# Designing an antibody Fv against a Proteus HNH protein

The target is an HNH endonuclease signature motif containing protein from Proteus: MGIKISPMKKLKVFNKTKGECSYCGAILNKGNFVIDHVHPRARGGDNNIDNLLPSCYSCNLSKGAKSLRQFRRMCAFKETFHTSLFNQPQVDYLFENDLAVNMGVDMNFIFHFENMGVTHETI

The starting Fv, with VH and VL each numbered sequentially: VH: EVQLVQSGPEVKKPGASIKVSCRASGYTFTRPISTWVRQAPGQGLEWMGWINFDSGVTNSAQKFQGRVTMTTDTSTSTAYMEVRSLRSDDTAVYYCARGGPENFNYRSLQYWGQGTLVTVSS VL: DIVMTQSPLSLPVTLGQPASISCRSSRGLVNIHGITLLNWFQQRPGQSPRRLIHNASNRDSGVPDRFSGSGSRTDFTLKISRVEAEDVGVYYCMQSFGSPQTFGQGTKVEIK

This is the structural model for those sequences.
């Protein structure tokens, strides 16, 4: 039996952010929203409610299989430069070597769900 | 042409409740959120919360949780906001507002009602 | 909560002269889509607020082109290139990034 996310769990996920996209705050449709695995399934993420956030299609597509840390780095970079100048490995290099702050990147970028005080599984 | 028309002014005693209505007309709603904002005399604007009239989900400022109830009647395109256990510092003009068609800025409050003055005095 | 700080709070101006209102947020207002979630409102005496500018710099339909918005991340400006008598009122910035949504304190514009 494959493990699928039940309709009841989908509703619980929707309500975690009061029907708002976890990343951008967009108003979500109860019957048509995306469930994002914070820790991606491709990297061993599970269907525990603590690993699930509601998302709009656009944000889910942008996150893809990135870890939350990788996604945050990319979003912080785009906030500063208003473009995708660098790929994920290049952005990761700049952060890991303390170069991003010298380029003016805001190291305190947060997502909408964090501004709401919603937590996620840290492991 | 979008219009938000609110119920008229009211005078209340402390401890009473007030229910303000806000009827929308003039378009098909692509943004089902009705937002409530108040303004005490001589003061700035204060966000109270919103209701999604498609899903019934609400979000309210912490200071109003437990005292404020937001509801909708979709058949009349009307949103309601009720404040219970009124205090004198609840005296304010209460506005309803809705967002416009902008992508990714859904609560930017393009449309506003005319406001409803609620006076709470002993 | 995201704190929005306006300056000045009172702005007496001469007709025909420029006016400039500053708004600072306690954190960046750019969302994942690159949209700056900062809006400007005008409240004329005795009236409801009216949105002038959305997304920091986009003038609403029907708003005169003497109004312009600019800014980046946390520092925003509303400019009136040549003030007219009808521009008297209180101007508010508001962020729509977070919950709760929050307004600046307001800037009262009046004619000298």
């Amino acid at each position: 039996m494959g493990i699928k996310i039940s309709p009841m769990k989908k509703l619980k996920v929707f309500n975690k952010t009061k029907g708002e996209c976890s990343y951008c705050g967009a108003i979500l449709n109860k019957g048509n929203f995306v469930i994002d695995h914070v820790h991606p399934r491709a990297r061993g993420g599970d269907n525990n409610i603590d690993n699930l956030l509601p998302s709009c299609y656009s944000c889910n597509l942008s996150k893809g299989a990135k870890s939350l840390r990788q996604f945050r780095r990319m979003c912080a970079f785009k906030e500063t430069f208003h473009t995708s100048l660098f790929n994920q490995p290049q952005v990761d290099y700049l952060f890991e070597n303390d170069l991003a702050v010298n380029m003016g990147v805001d190291m305190n970028f947060i997502f909408h769900f964090e501004n709401m005080g919603v937590t996620h599984e840290t492991i | 042409e979008v219009q938000l028309v609110q119920s008229g002014p009211e005078v209340k005693k402390p401890g009473a409740s007030i229910k303000v209505s806000c009827r929308a007309s003039g378009y098909t709603f692509t943004r089902p959120i009705s937002t409530w904002v108040r303004q005490a005399p001589g003061q700035g604007l204060e966000w109270m919360g919103w209701i999604n009239f498609d899903s019934g989900v609400t979000n309210s400022a912490q200071k109003f949780q437990g005292r404020v109830t937001m509801t909708t009647d979709t058949s009349t395109s009307t949103a309601y906001m009720e404040v219970r256990s009124l205090r004198s510092d609840d005296t304010a003009v209460y506005y309803c507002a809705r967002g416009g068609p902008e992508n990714f800025n859904y609560r930017s409050l393009q449309y506003w009602g005319q406001g409803t003055l609620v006076t709470v005095s002993s | 909560d995201i704190v929005m700080t306006q300056s000045p709070l009172s702005l007496p101006v001469t007709l025909g002269q420029p006016a400039s209102i500053s708004c600072r947020s306690s954190r960046g207002l750019v969302n994942i889509h690159g949209i700056t979630l900062l809006n400007w409102f005008q409240q004329r005496p005795g009236q409801s607020p009216r949105r002038l500018i959305h997304n920091a710099s986009n003038r609403d339909s029907g708003v005169p082109d003497r109004f312009s918005g600019s800014g980046s991340r946390t520092d925003f400006t509303l400019k009136i290139s040549r003030v007219e008598a009808e521009d008297v009122g209180v101007y508010y910035c508001m962020q729509s990034f977070g919950s709760p949504q929050t307004f600046g304190q307001g800037t009262k514009v009046e004619i000298k």

Every structure and binding outcome here comes from computation rather than experiment.

## VL CDR1 and the loop around target C24

The first variant pairs VL R27I with VL H33K. The arginine rests against target I110, and the histidine against target C24. The result is a better predicted binder and becomes the incumbent, the design to beat.

VL K33 keeps the C24 contact and adds a hydrogen bond to target S58, while VL I27 only grazes the surface. Lysine's reach may explain the gain, which comes despite VH W50 leaving target E20 and VH R107 losing its bond to the target G25 backbone.

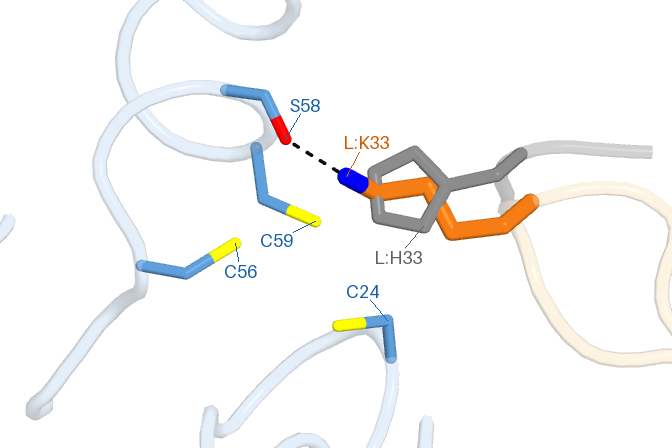
VL H33K beside target C24, C56, S58 and C59, with the old side chain gray, the new one orange and the target's residues blue. In every panel, a dashed line is a polar contact in that particular model; the description keeps to bonds found in a majority of the models.

Next come VH Y106H, VL I32M and VL S99Y. VH Y106 lies on target A26 and I27, and VL S99 skims target N115. VL I32 sits in a largely hydrophobic pocket formed by target Y23, C24, C59, F71, C75 and F111. The modelled interaction gets stronger, and all three swaps stay.

VH H106 and VL Y99 both hydrogen-bond to target E20, and the tyrosine also meets target M116. VL M32 occupies the same pocket, touching F109 in place of F111. New donors for the glutamate and a more flexible pocket residue could each contribute.

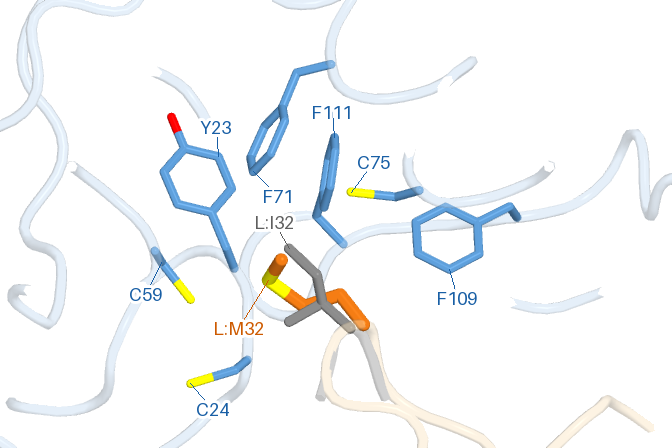
VL I32M among target Y23, C24, C59, F71, C75, F109 and F111.

## VH CDR3 and target C24 to A26

The next variant combines VH S55G, F104L and R107K. The serine brushes target F14 and K30, and the phenylalanine covers target C24, G25 and A26. The arginine forms a salt bridge with target E20 and bonds to the G25 backbone.

Predicted affinity is far lower, and no reliable binding arrangement emerges. Lysine keeps the charge but lacks arginine's broad hydrogen-bonding head, and leucine lacks the flat ring. Either loss might matter.

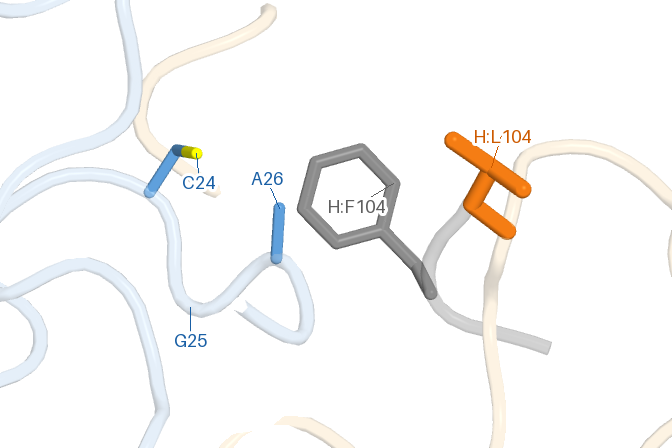
VH F104L overlaid on the incumbent's pose, beside target C24, G25 and A26.

VH F104Q changes the same ring, this time alongside VH P32I and VL N31W. The proline lightly touches target I27, and the asparagine hydrogen-bonds to the target C24 backbone. Predicted binding is about the same, so the incumbent stays.

VH Q104 makes only faint contact, and VH I32 makes none consistently. VL W31 trades the hydrogen bond for packing against target C24, G25 and H112. New backbone bonds to target E79 and N115 may offset the losses.

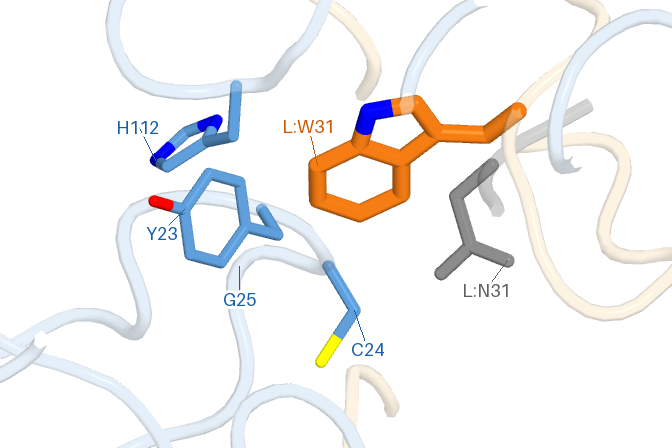
VL N31W with target Y23, C24, G25 and H112.

Another variant brings VH F104Y, VL L37F and the reversion VL I27R. VH F104 still covers target C24 to A26, VL I27 grazes target N115, and VL L37 has no lasting contact. Together, the swaps are predicted to strengthen binding and are carried forward.

The tyrosine covers the same stretch, and VL F37 just reaches target C24. VL R27 regains target I110 and bonds to the target N108 backbone, while VL F97 gains a backbone bond to N115. These added bonds may be what helps.

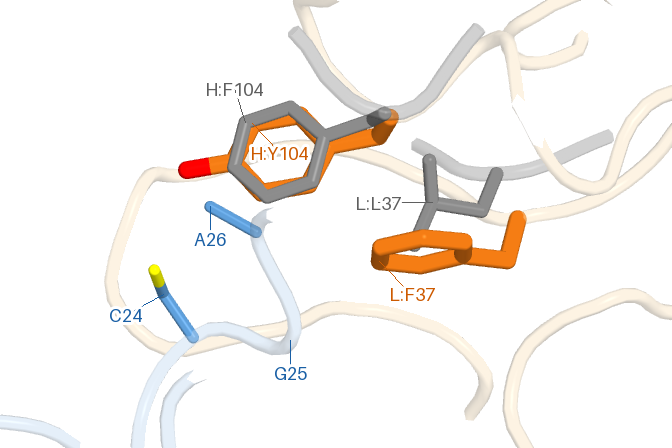
VH F104Y and VL L37F near target C24, G25 and A26.

## VL CDR3 and the flanking contacts

VH N52D, VH N103Q and VL V30I follow. VH N52 skims target I27, VH N103 has no regular partner, and VL V30 leans on target E79. The modelled interaction is essentially unchanged, and the swaps are dropped.

Each new residue behaves much like the old one. Elsewhere, VH R31 gains a bond to the target L28 backbone, while packing on target D106 and M116 is lost.

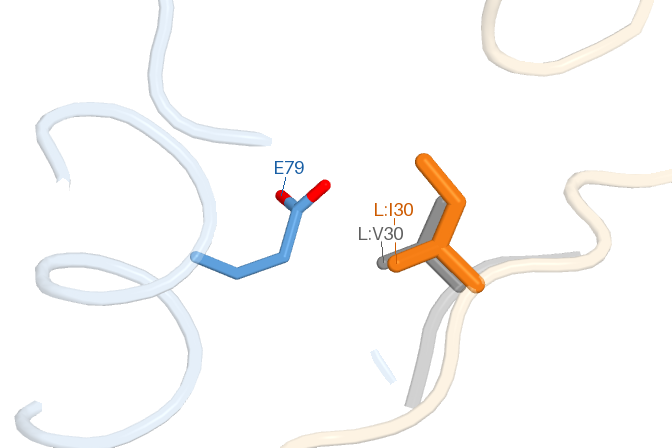
VL V30I next to target E79.

VH I33A now joins VL F97Y, G98F and Y99W. VH I33 rests on target I27, VL F97 on target I110 and N115, and VL G98 lies just within reach of N115. VL Y99 bonds to target E20 and touches target M116. This is a much poorer predicted binder, with no trustworthy pose.

A ring in place of glycine could crowd or reshape the loop, and tryptophan removes the tyrosine's hydroxyl. With four simultaneous swaps, the cause stays open.

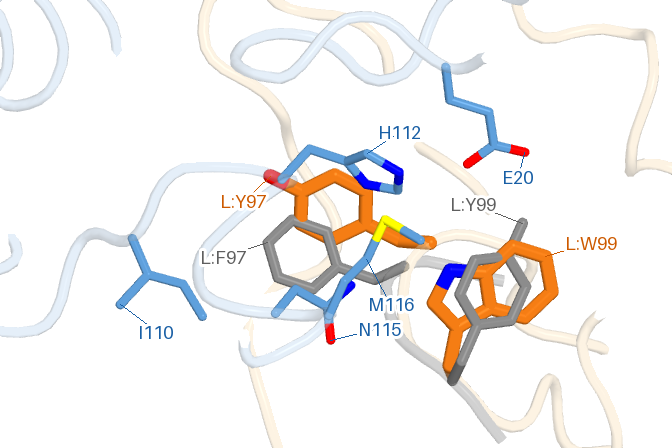
VL Y99W and F97Y with target E20, I110, H112, N115 and M116.

VL F97Y returns, paired only with VH Y104E. The outgoing rings cover target I110 and N115 on the VL side and target C24 to A26 on the VH side. Predicted affinity holds about level, leaving the incumbent in place.

VL Y97 loses I110 but keeps its backbone bond to N115, and VH E104 retains only A26. Neither ring's full footprint seems essential, and VL F97Y alone probably does not explain the previous drop.

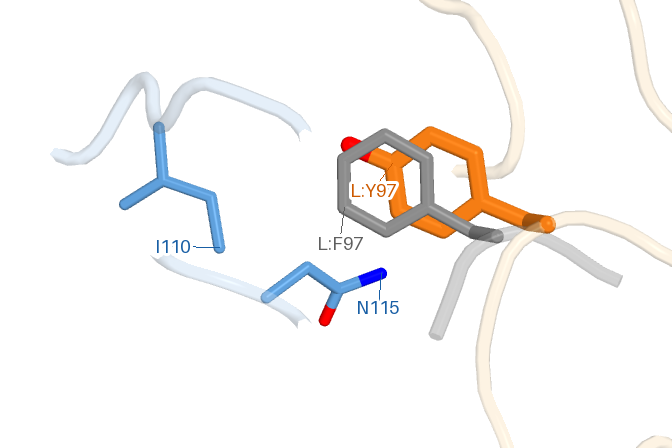
VL F97Y beside target I110 and N115.

The next set is VH T58S with VL V30G, F97P and Y99R. The threonine grazes target K18, the valine meets target E79, and the two rings contact target I110, N115, E20 and M116. These swaps are predicted to weaken binding sharply, and the model finds no convincing placement.

Proline restricts the backbone and has no amide hydrogen, which could disrupt the bond to N115. Arginine might complement E20, but any such benefit is outweighed in this combination.

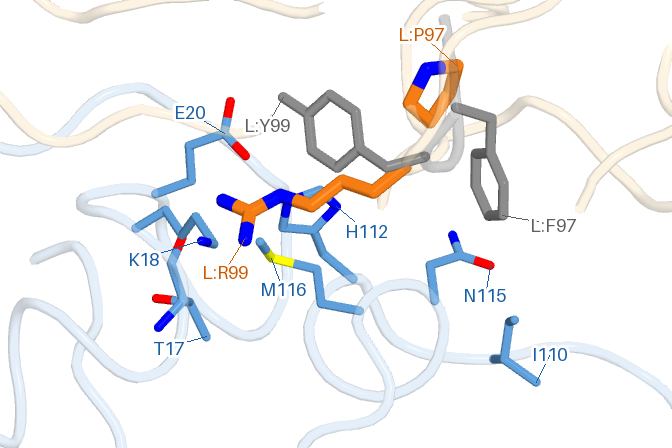
VL Y99R and F97P overlaid on the incumbent's pose, near target K18, E20, I110, N115 and M116.

VH N103Q and VL V30I reappear, now with VH N105G and VL Q101N. Of the four outgoing residues, only VL V30 steadily touches the target, at E79. Predicted affinity is higher, making this the new incumbent.

VL I30 still meets E79, and the other three still lack steady contacts. The framework residue VL R73 gains a salt bridge to target D106. Since VH N103Q and VL V30I were earlier part of a neutral variant, VH N105G or VL Q101N may help through loop shape, but the contacts do not settle it.

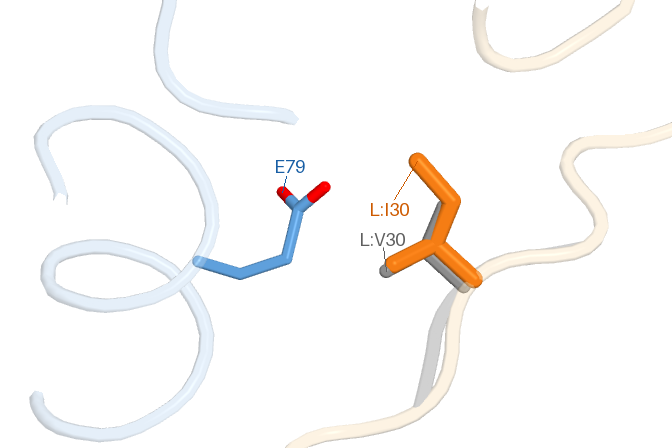
VL V30I against target E79.

## Target K18, E20 and the pocket at C75

VH N59M, VH Y104L and VL I30D are tried together. The asparagine hydrogen-bonds to target K18, the tyrosine covers target C24 to A26, and the isoleucine leans on target E79. The modelled interaction gets far weaker, with no dependable pose.

Methionine gives up the bond to K18, and aspartate would put a negative charge beside a glutamate. Leucine at VH 104 has now appeared in two large drops, though never alone.

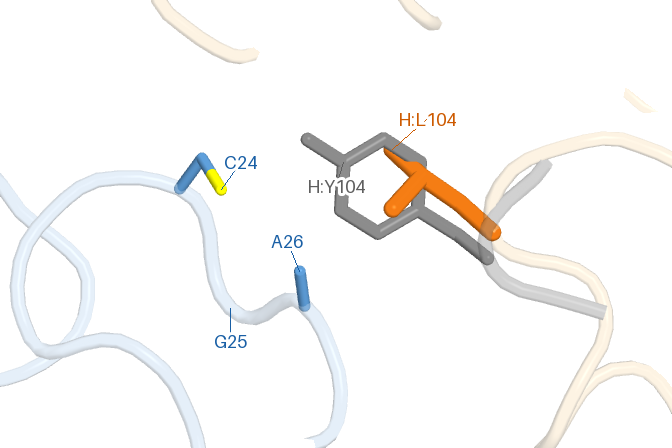
VH Y104L overlaid on the incumbent's pose, beside target C24, G25 and A26.

VH Q103K comes with two reversions, VH Y104F and VL M32I. The glutamine has no steady contact, the tyrosine lies over target C24 to A26, and the methionine fills the hydrophobic pocket. Predicted affinity is much lower, and the Fv's placement becomes uncertain.

Both restored residues sat comfortably in earlier designs. The new positive charge may be responsible, or the altered loops may no longer accommodate the old residues.

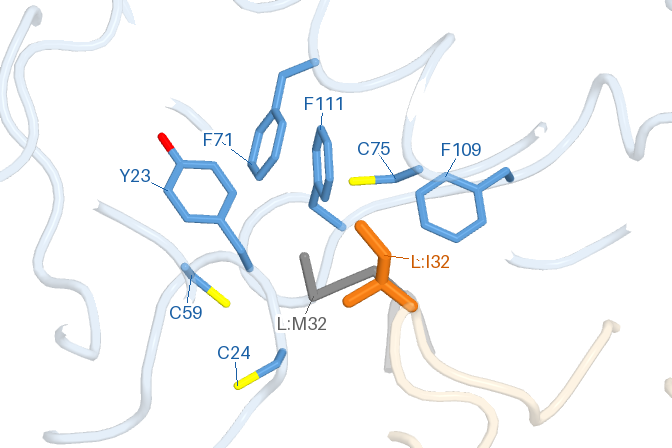
VL M32I overlaid on the incumbent's pose, among target Y23, C24, C59, F71, C75, F109 and F111.

In the next pair, VH V57S changes a residue lying against target K18, and VL N31R changes one bonded to the target C24 backbone. The variant is a poorer predicted binder and is set aside.

VH S57 still touches K18, and VL R31 packs against target C24, F111 and H112 without the backbone bond. VH N59 loses K18, and VL R73 loses its salt bridge to target D106. New backbone bonds to K18 and target N115 apparently do not compensate. Tryptophan at VL 31 also gave up the C24 bond with no net cost, so that loss alone is an unlikely explanation.

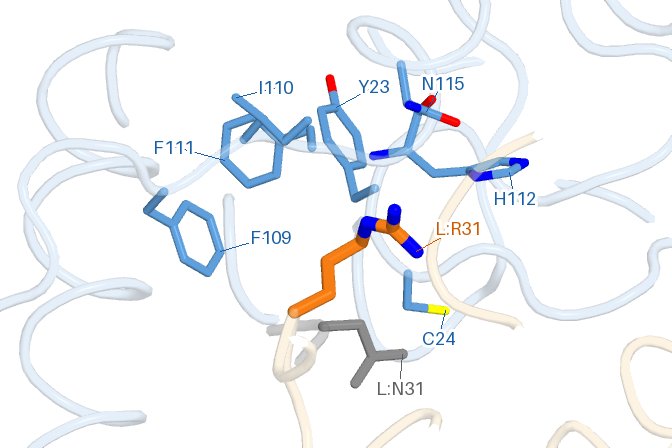
VL N31R near target Y23, C24, F111 and H112.

VH P32A, I33V and H106Y then join VL I30V. The proline has no steady contact, VH I33 rests on target I27, and VL I30 on target E79. The histidine bonds to target E20 and the G25 backbone while covering A26 and I27. Predicted binding hardly moves, and the incumbent remains.

VH Y106 preserves both hydrogen bonds, which may be why it is tolerated. VL V30 keeps E79, while the shorter VH V33 only brushes target I27.

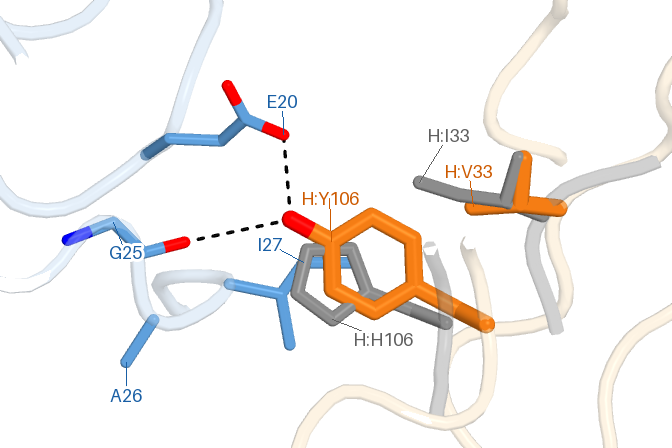
VH H106Y and I33V with target E20, G25, A26 and I27.

VH H106Y is tried again, with VL M32I as its only companion. The histidine starts out bonded to target E20 and G25, and the methionine sits in the pocket. The pair is predicted to weaken binding greatly.

The Fv adopts a different pose, with VH Y106 on target I110 and N115, and VL I32 out of the pocket against target H82. Because the tyrosine was just tolerated, suspicion falls on VL M32I, now present in two large drops. Branched isoleucine may fit less readily than methionine in this context, although the starting design accommodated both residues.

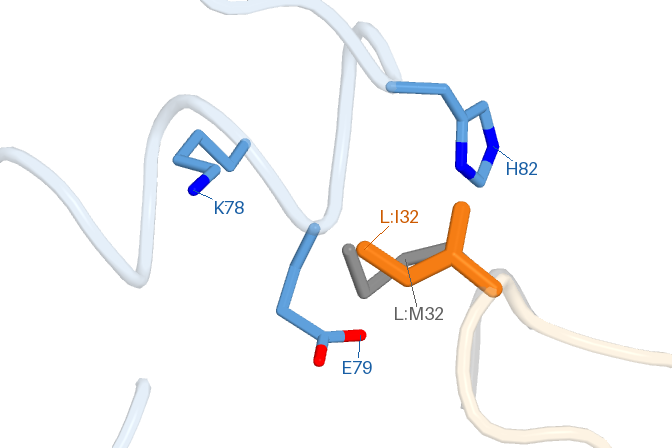
VL M32I with the incumbent overlaid on the variant's pose, near target K78, E79 and H82.

Another variant combines VH I33V, S55N and Y104D with VL I30V. The outgoing residues touch target I27, F14, C24 to A26, and E79, respectively. The modelled interaction stays about as strong, so the swaps are not kept.

VH V33 and N55 make only light contact, VH D104 keeps just A26, and VL V30 still meets E79. Like glutamine and glutamate before it, aspartate suggests that VH 104 can accept a polar side chain.

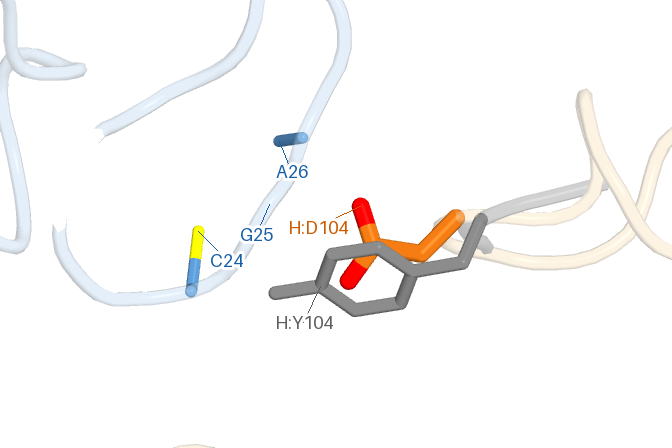
VH Y104D beside target C24, G25 and A26.

## What this target wants

The best design is the incumbent established by VH N103Q, VH N105G, VL V30I and VL Q101N. It also carries VH F104Y and Y106H, and VL I32M, H33K, L37F and S99Y. It is a far better predicted binder than the start, with a confidently modelled interface.

Its sequence is: VH: EVQLVQSGPEVKKPGASIKVSCRASGYTFTRPISTWVRQAPGQGLEWMGWINFDSGVTNSAQKFQGRVTMTTDTSTSTAYMEVRSLRSDDTAVYYCARGGPEQYGHRSLQYWGQGTLVTVSS VL: DIVMTQSPLSLPVTLGQPASISCRSSRGLINMKGITFLNWFQQRPGQSPRRLIHNASNRDSGVPDRFSGSGSRTDFTLKISRVEAEDVGVYYCMQSFGYPNTFGQGTKVEIK

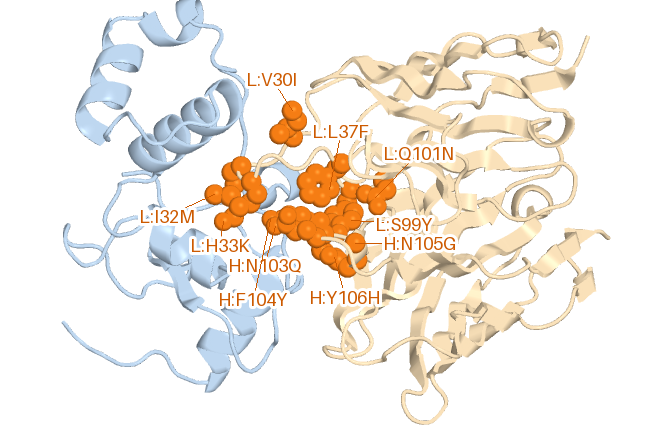
The whole final complex, with the target pale blue, the binder pale orange and side chains that differ from the start as orange spheres.

The predictions favor a flexible hydrophobic residue, methionine, at VL 32 in the pocket of target Y23, C24, C59, F71, C75 and F109, with VL K33 reaching target S58. Around target E20, they favor positive charge and hydrogen-bond donors: VH R107, VL Y99, and histidine or tyrosine at VH 106.

Supporting contacts come from VH N59 at target K18, VL R73 at target D106, and an aromatic residue at VL 97 whose backbone bonds to target N115. VL 30 suits valine or isoleucine, and VH 104 takes an aromatic ring or a polar side chain.

The predictions argue against reverting VL M32 to isoleucine, placing leucine at VH 104, putting an acid beside target E79, or heavily remodelling VL 97 to 99. All of these were tried alongside other swaps, so each warning remains an inference.